User: A tyrosine on one of the target's helices lies in the middle of this site, touched by binder helices 3 and 4. The target is a YARHG domain-containing protein, and the binder is an 83-residue minibinder.

Target sequence: MAALLSVAAQAASSQAPLPPPDPTAKNLSPYRIQLRAFDACLVTQSRLMGTTREAVHSACSCYAKGTVGSMTKAELQAFRDTGYFDDSTRAKALGFIDSCRLRRPI

Starting binder: MKKEEFLRLVEREAKKVAKKEGAGEAEVEEVIEIVKDLLKRAPSEPSAENVVSFLSLAFEAVKAYEGEERRSYIERAFDLLFN

Computed backbone of the complex, before any changes:
Amino acid sequence: MAALLSVAAQAASSQAPLPPPDPTAKNLSPYRIQLRAFDACLVTQSRLMGTTREAVHSACSCYAKGTVGSMTKAELQAFRDTGYFDDSTRAKALGFIDSCRLRRPI
Amino acid sequence: MKKEEFLRLVEREAKKVAKKEGAGEAEVEEVIEIVKDLLKRAPSEPSAENVVSFLSLAFEAVKAYEGEERRSYIERAFDLLFN
């Protein structure tokens, strides 16, 4: 580890390491993925808007249902493999942030 | 689905899910009472589509959390059963 981190410090300027997979995402149903998206939306959006989670509840429900409901089987599996939305899902998520009247995190 | 019909479905499915999850009678009663209370305040009719998944989450929450954290988790999962 230490020797690779020394070499990786030089390589990190040219290569970014991938984030580690989240093993708790394995085998999640779309409903459980939707709950994760909903919870993340409540935390992020209440902070961005300087308001309560209750105030953003309806918009975050719209976002979570829309985003996860639009995911293909391949996109759902990609989430289960890593714990993260892939690039195509992130594009869909940004669309639902706009249509559900939420704020983009920039 | 009408709230009364949904509650009957929850009562039936909770017994089945509890057998699978190893949840006892006290945990089943607690989840049902939480659902009854949440239904009283619900603004619309719930969907039956994810009831089994919701109940599985509710029994996990009973095992993993206590007090207000347990109830808050179950409420957030319950809210996803509505449009």

What surrounds that tyrosine?

Reply: It is the target's Tyr31, and nearby target residues include hydrophobic Leu35 and Phe38 and charged Arg32 and Asp39. Every structure and binding effect here is computed, not measured. Each candidate is built on and compared with the reference, the best design so far.

User: Binder Leu57, in helix 3, rests against target Tyr31, Arg32 and Leu35. Binder Asp79, in helix 4, touches and hydrogen-bonds to target His57. Do p.Leu57Val and p.Asp79Tyr together strengthen the binder's hold?

Reply: Yes, predicted binding strengthens greatly, and this candidate becomes the reference. The valine keeps target Arg32 and Leu35 but leaves Tyr31, while the new tyrosine spreads across target Phe38, His57, Ser58 and Ser61. Binder Leu80 gains a backbone hydrogen bond to target Lys65. The ring plausibly buries more surface than aspartate, though the mutations' effects cannot be separated.

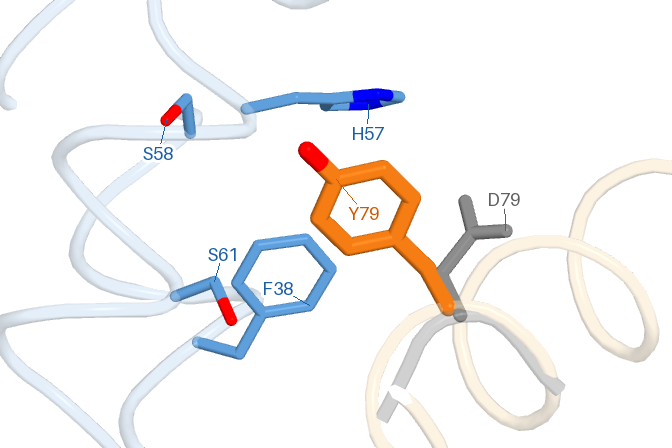
Binder p.Asp79Tyr, with the old side chain gray, the new one orange, and target Phe38, His57, Ser58 and Ser61 blue. Dashes in these pictures mark polar contacts in a single prediction; some don't hold up in repeat predictions, and the text doesn't count them.

User: Binder Leu80, in helix 4, nestles among target Tyr31, Gln34, Leu35, Phe38 and Lys65. How would binding shift with p.Leu80Ala?

Reply: It is predicted to weaken sharply, and no reliable bound arrangement emerges. Alanine is probably too small to fill this largely hydrophobic hollow.

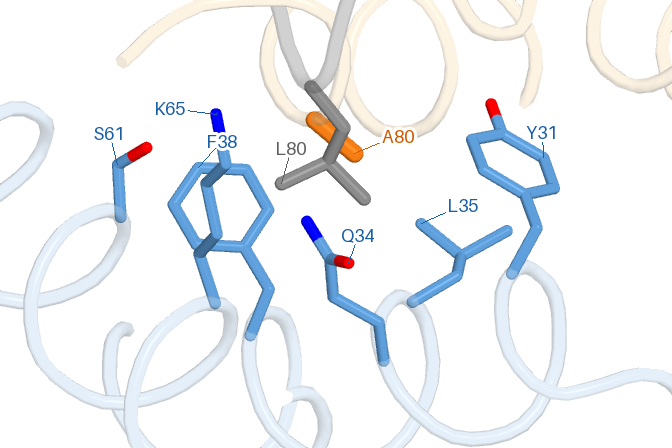
Binder p.Leu80Ala amid target Tyr31, Gln34, Leu35 and Phe38.

User: Binder Ser53, in helix 3, touches target Tyr31. Does the p.Ser53Asp variant still hold on as well?

Reply: Yes, and even better in the predictions, so the mutation joins the reference. Aspartate keeps that contact, adding a hydrogen bond to target Ser29 and a salt bridge to target Arg32. A short acidic side chain seems well placed to reach both.

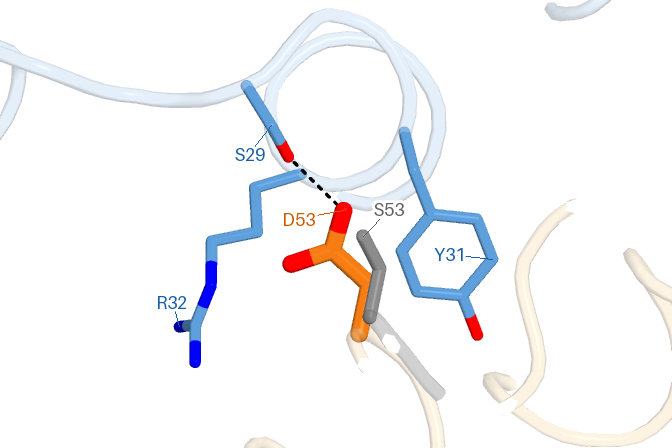
Binder p.Ser53Asp beside target Ser29, Tyr31 and Arg32.

User: Binder Glu60, in helix 3, forms a salt bridge with target Arg32, and binder Tyr79 covers target Phe38, His57, Ser58 and Ser61. Rate p.Glu60Lys with p.Tyr79Phe.

Reply: Harmful to predicted binding. Phenylalanine keeps the tyrosine's partners, but lysine puts a positive charge near target Arg32, and binder Leu80 stops packing against target Lys65. Repulsion is the likelier cause, although the missing hydroxyl may contribute.

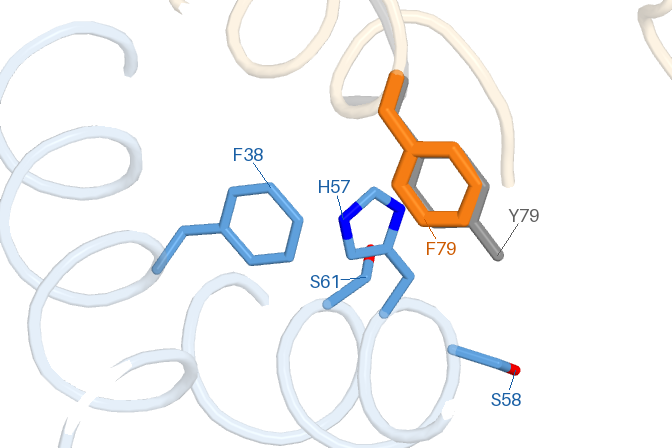
Binder p.Tyr79Phe with target Phe38, His57, Ser58 and Ser61.

User: Binder Phe54, in helix 3, only grazes target Tyr31. Does p.Phe54Trp strengthen the hold?

Reply: No, computed binding gets much weaker, and the binder cannot be placed with confidence. The larger ring may not fit, though so faint an original contact explains little.

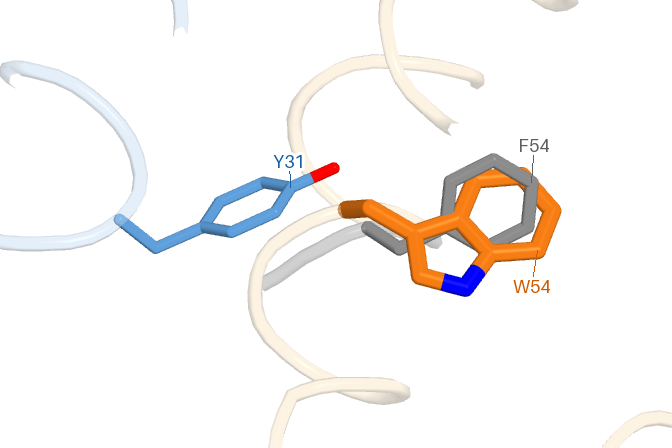
Binder p.Phe54Trp near target Tyr31, with the variant laid onto the reference's pose.

User: Binder Arg76, in helix 4, lies against target Phe38, Asp39 and Leu42, forming a salt bridge with the aspartate. How would binding shift with p.Arg76Tyr?

Reply: It would be expected to weaken greatly. Tyrosine keeps target Phe38 and Leu42 and hydrogen-bonds to target Arg53, but the salt bridge goes. Binder Asp53 also loses its bridge to target Arg32, and binder Leu80 its packing against target Lys65. A neutral ring apparently cannot replace the charge pairing.

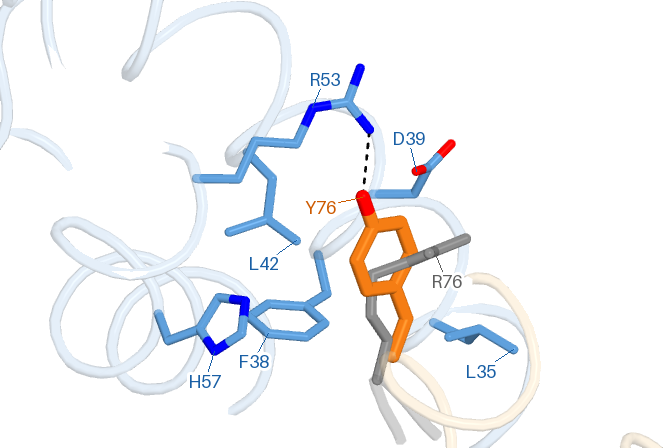
Binder p.Arg76Tyr among target Phe38, Asp39, Leu42 and Arg53.

User: Binder Val57 contacts target Arg32 and Leu35. Does the p.Val57Glu candidate hold on as well as the reference?

Reply: No, its modelled hold is far weaker. Glutamate keeps both contacts and forms a salt bridge with target Arg32, but binder Asp53 loses its own. The likely result is one bridge traded for another, with a charge left beside hydrophobic target Leu35.

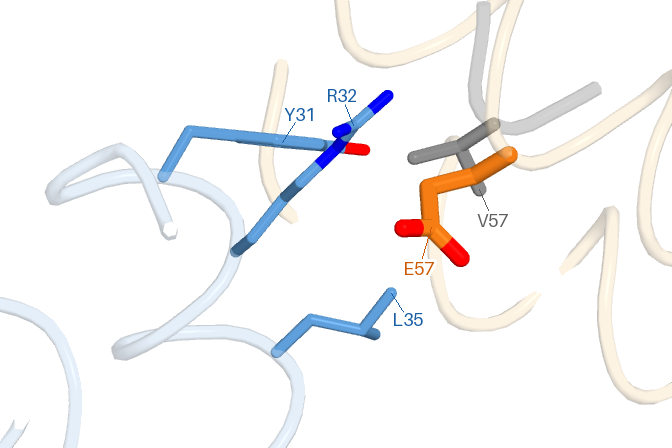
Binder p.Val57Glu facing target Tyr31, Arg32 and Leu35.

User: Binder Phe54 skims target Tyr31, while binder Val57 meets target Arg32 and Leu35. Rate p.Phe54Met combined with p.Val57Gln.

Reply: Very harmful, the predictions suggest, with no dependable complex to inspect. Both replacements are flexible and glutamine is polar, which may loosen the hydrophobic packing. Either could be responsible.

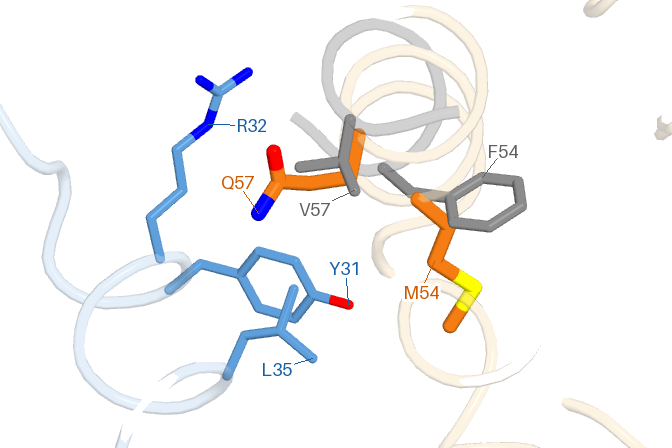
Binder p.Val57Gln and p.Phe54Met with target Tyr31, Arg32 and Leu35.

User: Binder Asn50 sits in a loop against target Tyr31. Does p.Asn50Trp strengthen binding?

Reply: No, predicted binding gets far weaker. The binder shifts, and tryptophan hydrogen-bonds to the backbone of target Pro105. Binder Asp53 loses its salt bridge, while binder Arg76 and Tyr79 leave target Leu42 and Ser58, respectively. Accommodating the bulk seems to disturb the wider interface.

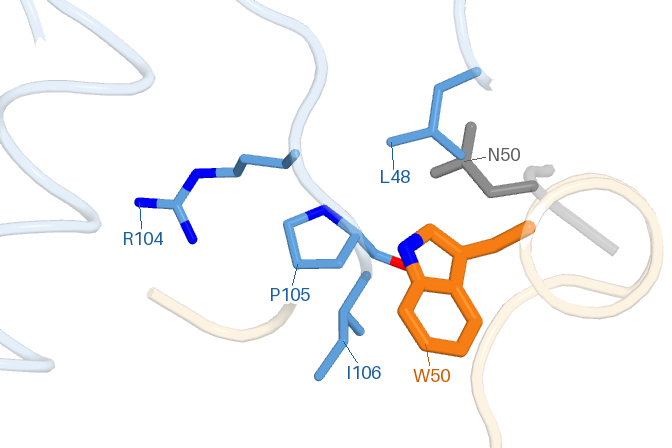
Binder p.Asn50Trp near target Leu48, Arg104, Pro105 and Ile106, with the old binder laid onto the new pose.

User: Binder Asn50 touches target Tyr31. Binder Ala77, in helix 4, makes a backbone hydrogen bond to that tyrosine and contacts target Leu35. How would binding shift with p.Asn50Ile and p.Ala77Met?

Reply: It would likely weaken severely, and the prediction settles on no trustworthy placement. Methionine may crowd a space suited to alanine, but losing the polar loop residue could matter too.

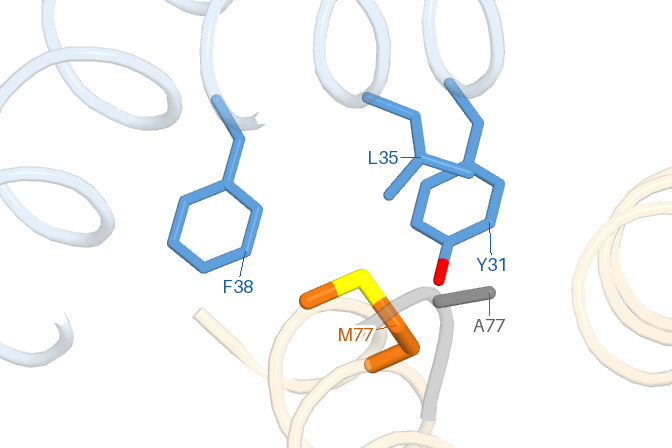
Binder p.Ala77Met beside target Tyr31, Leu35 and Phe38.

User: Binder Leu81, in helix 4, scarcely reaches target Tyr31. Does the p.Leu81Glu variant still hold on as well?

Reply: No, it is predicted to hold on much less well. Glutamate settles against that tyrosine, and binder Leu80 gains a backbone hydrogen bond to target Ser61. However, binder Asp53 loses its links to target Ser29 and Arg32, and binder Tyr79 leaves target Ser58. Those losses presumably outweigh the gains.

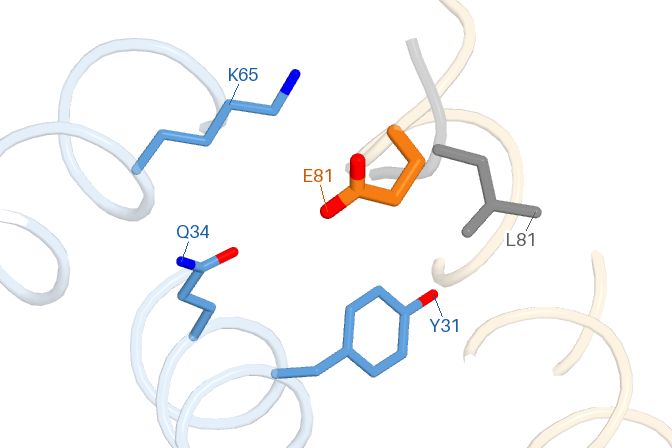
Binder p.Leu81Glu with target Tyr31, Gln34 and Lys65.

User: Binder Tyr73, in helix 4, leans on target Leu35, and binder Leu80 sits among target Tyr31, Gln34, Leu35, Phe38 and Lys65. Rate p.Tyr73Glu plus p.Leu80Lys.

Reply: Most likely very harmful, with no credible complex predicted. Both mutations bring charges to a hydrophobic surface, where shedding their surrounding water is probably costly.

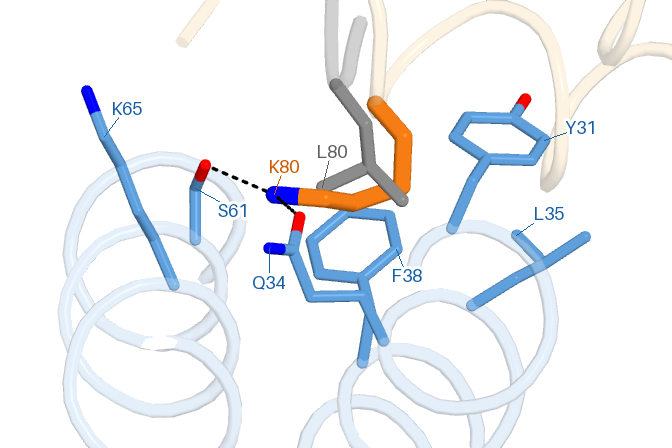
Binder p.Leu80Lys amid target Tyr31, Gln34, Leu35 and Phe38.

User: Binder Phe78, in helix 4, has only marginal contact with target Tyr31. Does p.Phe78Tyr strengthen the hold?

Reply: No, modelled binding gets weaker. The contact stays marginal, while binder Asp53 loses its salt bridge to target Arg32. The hydroxyl may act indirectly, through the binder's own packing.

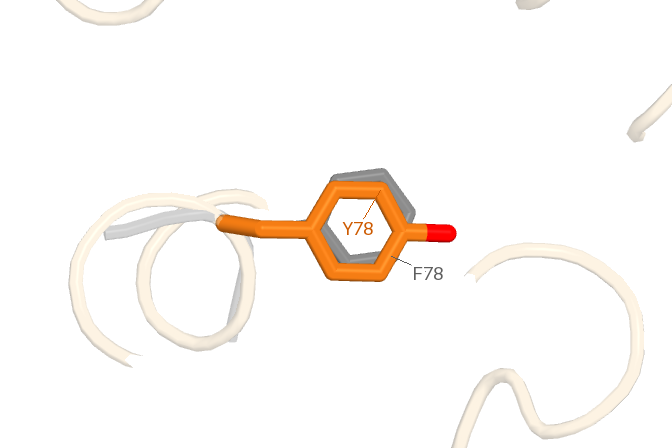
Binder p.Phe78Tyr, with no target residue close enough to draw.

User: Binder Asp53 and Glu60 both pair with target Arg32, and the aspartate also contacts target Ser29 and Tyr31. How would binding shift with p.Asp53Asn and p.Glu60Lys?

Reply: It is expected to weaken drastically, and the binder's position becomes uncertain. Neutralizing one acid and reversing the other's charge probably turns attraction to the arginine into repulsion, though each mutation's share is unknown.

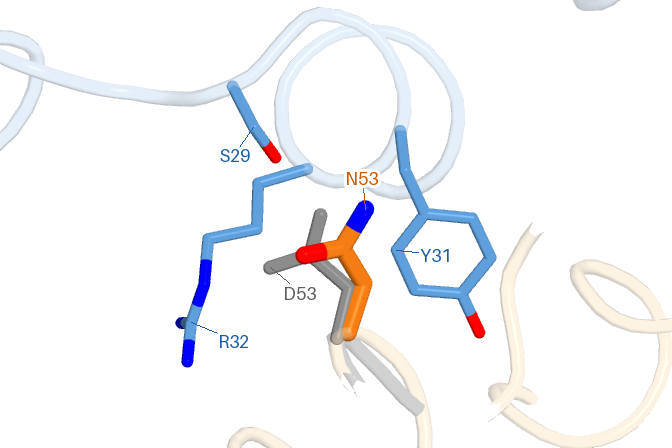
Binder p.Asp53Asn near target Ser29, Tyr31 and Arg32, with the variant laid onto the reference's pose.

User: Binder Phe54 just brushes target Tyr31. Does the p.Phe54Tyr candidate hold on as well as before?

Reply: No, it holds on less well in the predictions. Tyrosine makes the same faint contact, so the contacts leave the decline unexplained.

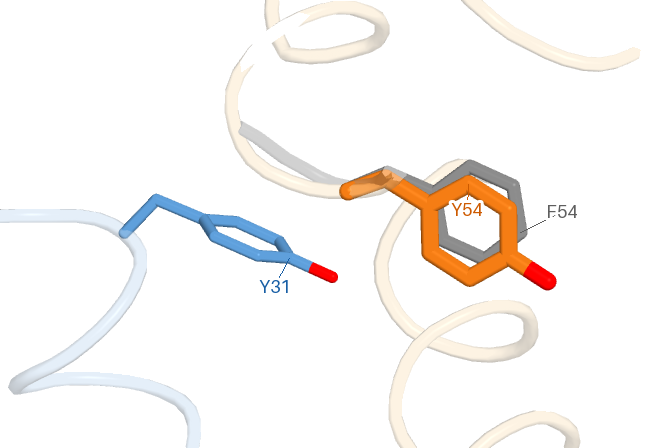
Binder p.Phe54Tyr beside target Tyr31.

User: Binder Phe82, in the loop after helix 4, makes a backbone hydrogen bond to target Lys65. Rate p.Phe82Leu.

Reply: Beneficial for predicted binding, so this becomes the reference. Leucine keeps the backbone bond. Binder Phe54 now rests against target Tyr31, while binder Leu80 stops packing against target Lys65. The smaller side chain may let the helices settle differently.

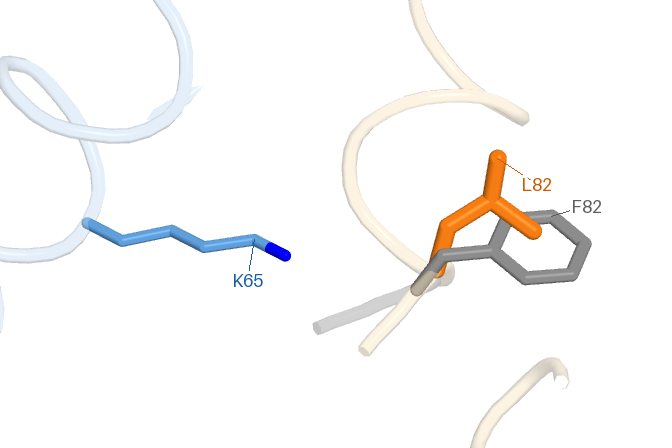
Binder p.Phe82Leu next to target Lys65.

User: Binder Leu80 now touches target Tyr31, Gln34, Leu35, Phe38 and Ser61, with a backbone hydrogen bond to target Lys65. Does p.Leu80Phe strengthen binding?

Reply: No, computed binding gets much weaker. The ring contacts target Tyr31, Gln34, Leu35, Phe38, Ala64 and Lys65, but the backbone bond disappears. Binder Phe54 and Leu81 lose their packing against target Tyr31, and binder Tyr79 against target Ser58. Phenylalanine seems large enough to push its neighbors away.

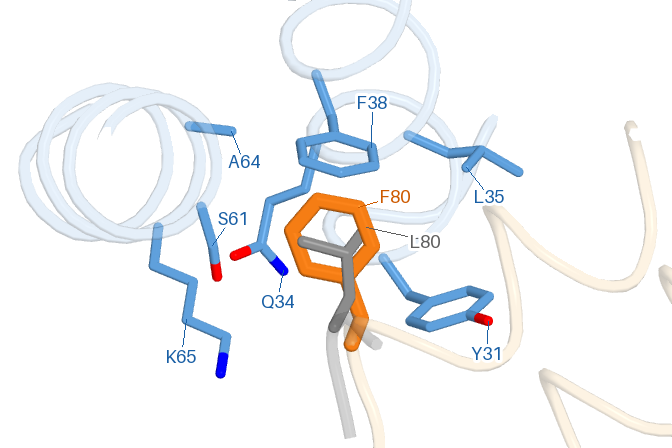
Binder p.Leu80Phe among target Tyr31, Gln34, Leu35, Phe38, Ala64 and Lys65.

User: Binder Phe54 lies against target Tyr31, and binder Tyr73 against target Leu35. How would binding shift with p.Phe54Lys and p.Tyr73Phe?

Reply: It is predicted to weaken greatly, leaving no convincing bound structure. Lysine is the likelier cause, since the other candidates replacing binder Phe54 also fall behind, but neither mutation is isolated.

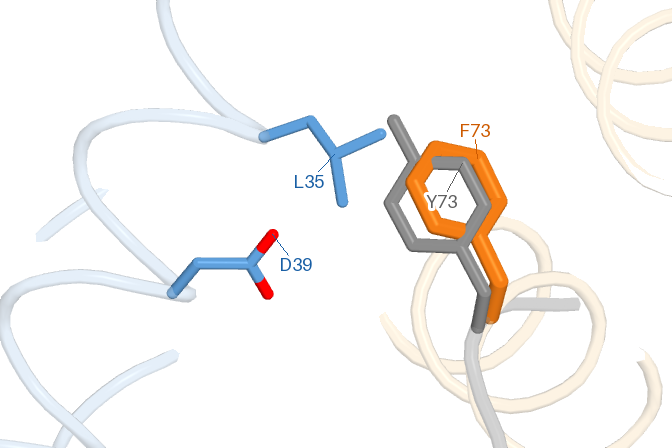
Binder p.Tyr73Phe with target Leu35 and Asp39.

User: Which candidate is best overall?

Reply: The one carrying p.Ser53Asp, p.Leu57Val, p.Asp79Tyr and p.Phe82Leu. Its predicted binding is far better than the starting binder's, and its interface is modelled with confidence.

Final binder: MKKEEFLRLVEREAKKVAKKEGAGEAEVEEVIEIVKDLLKRAPSEPSAENVVDFLSVAFEAVKAYEGEERRSYIERAFYLLLN

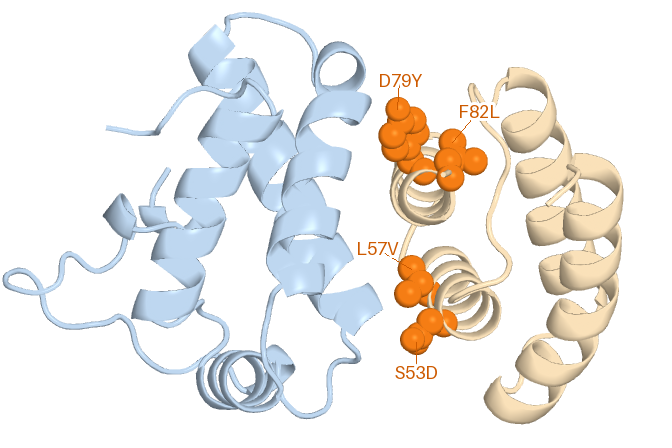
The whole final complex, with the target pale blue, the binder pale orange, and side chains that differ from the start as orange spheres.

User: What does this target want from a binder?

Reply: The predictions favor close-fitting hydrophobic cover over target Tyr31, Leu35 and Phe38. Binder Leu80 is central, with alanine apparently too small and phenylalanine too large. Around it, they favor binder Phe54, a compact nonpolar Val57 and an aromatic Tyr79, although the last two improve the design only as a tested pair. Binder Tyr73 and Ala77 complete the patch, with their individual importance unresolved, and leucine is preferred to phenylalanine at binder position 82.

They also favor matching charges around that patch: acidic binder Asp53 and Glu60 at target Arg32, and basic binder Arg76 at target Asp39.

They disfavor positive charge near target Arg32, charges at binder positions 57, 80 and 81, tryptophan at binder positions 50 and 54, and hydroxyls added to binder Phe54 or Phe78. A new contact often comes with losses elsewhere, notably the salt bridge from binder Asp53 to target Arg32, which the best-ranked candidates preserve.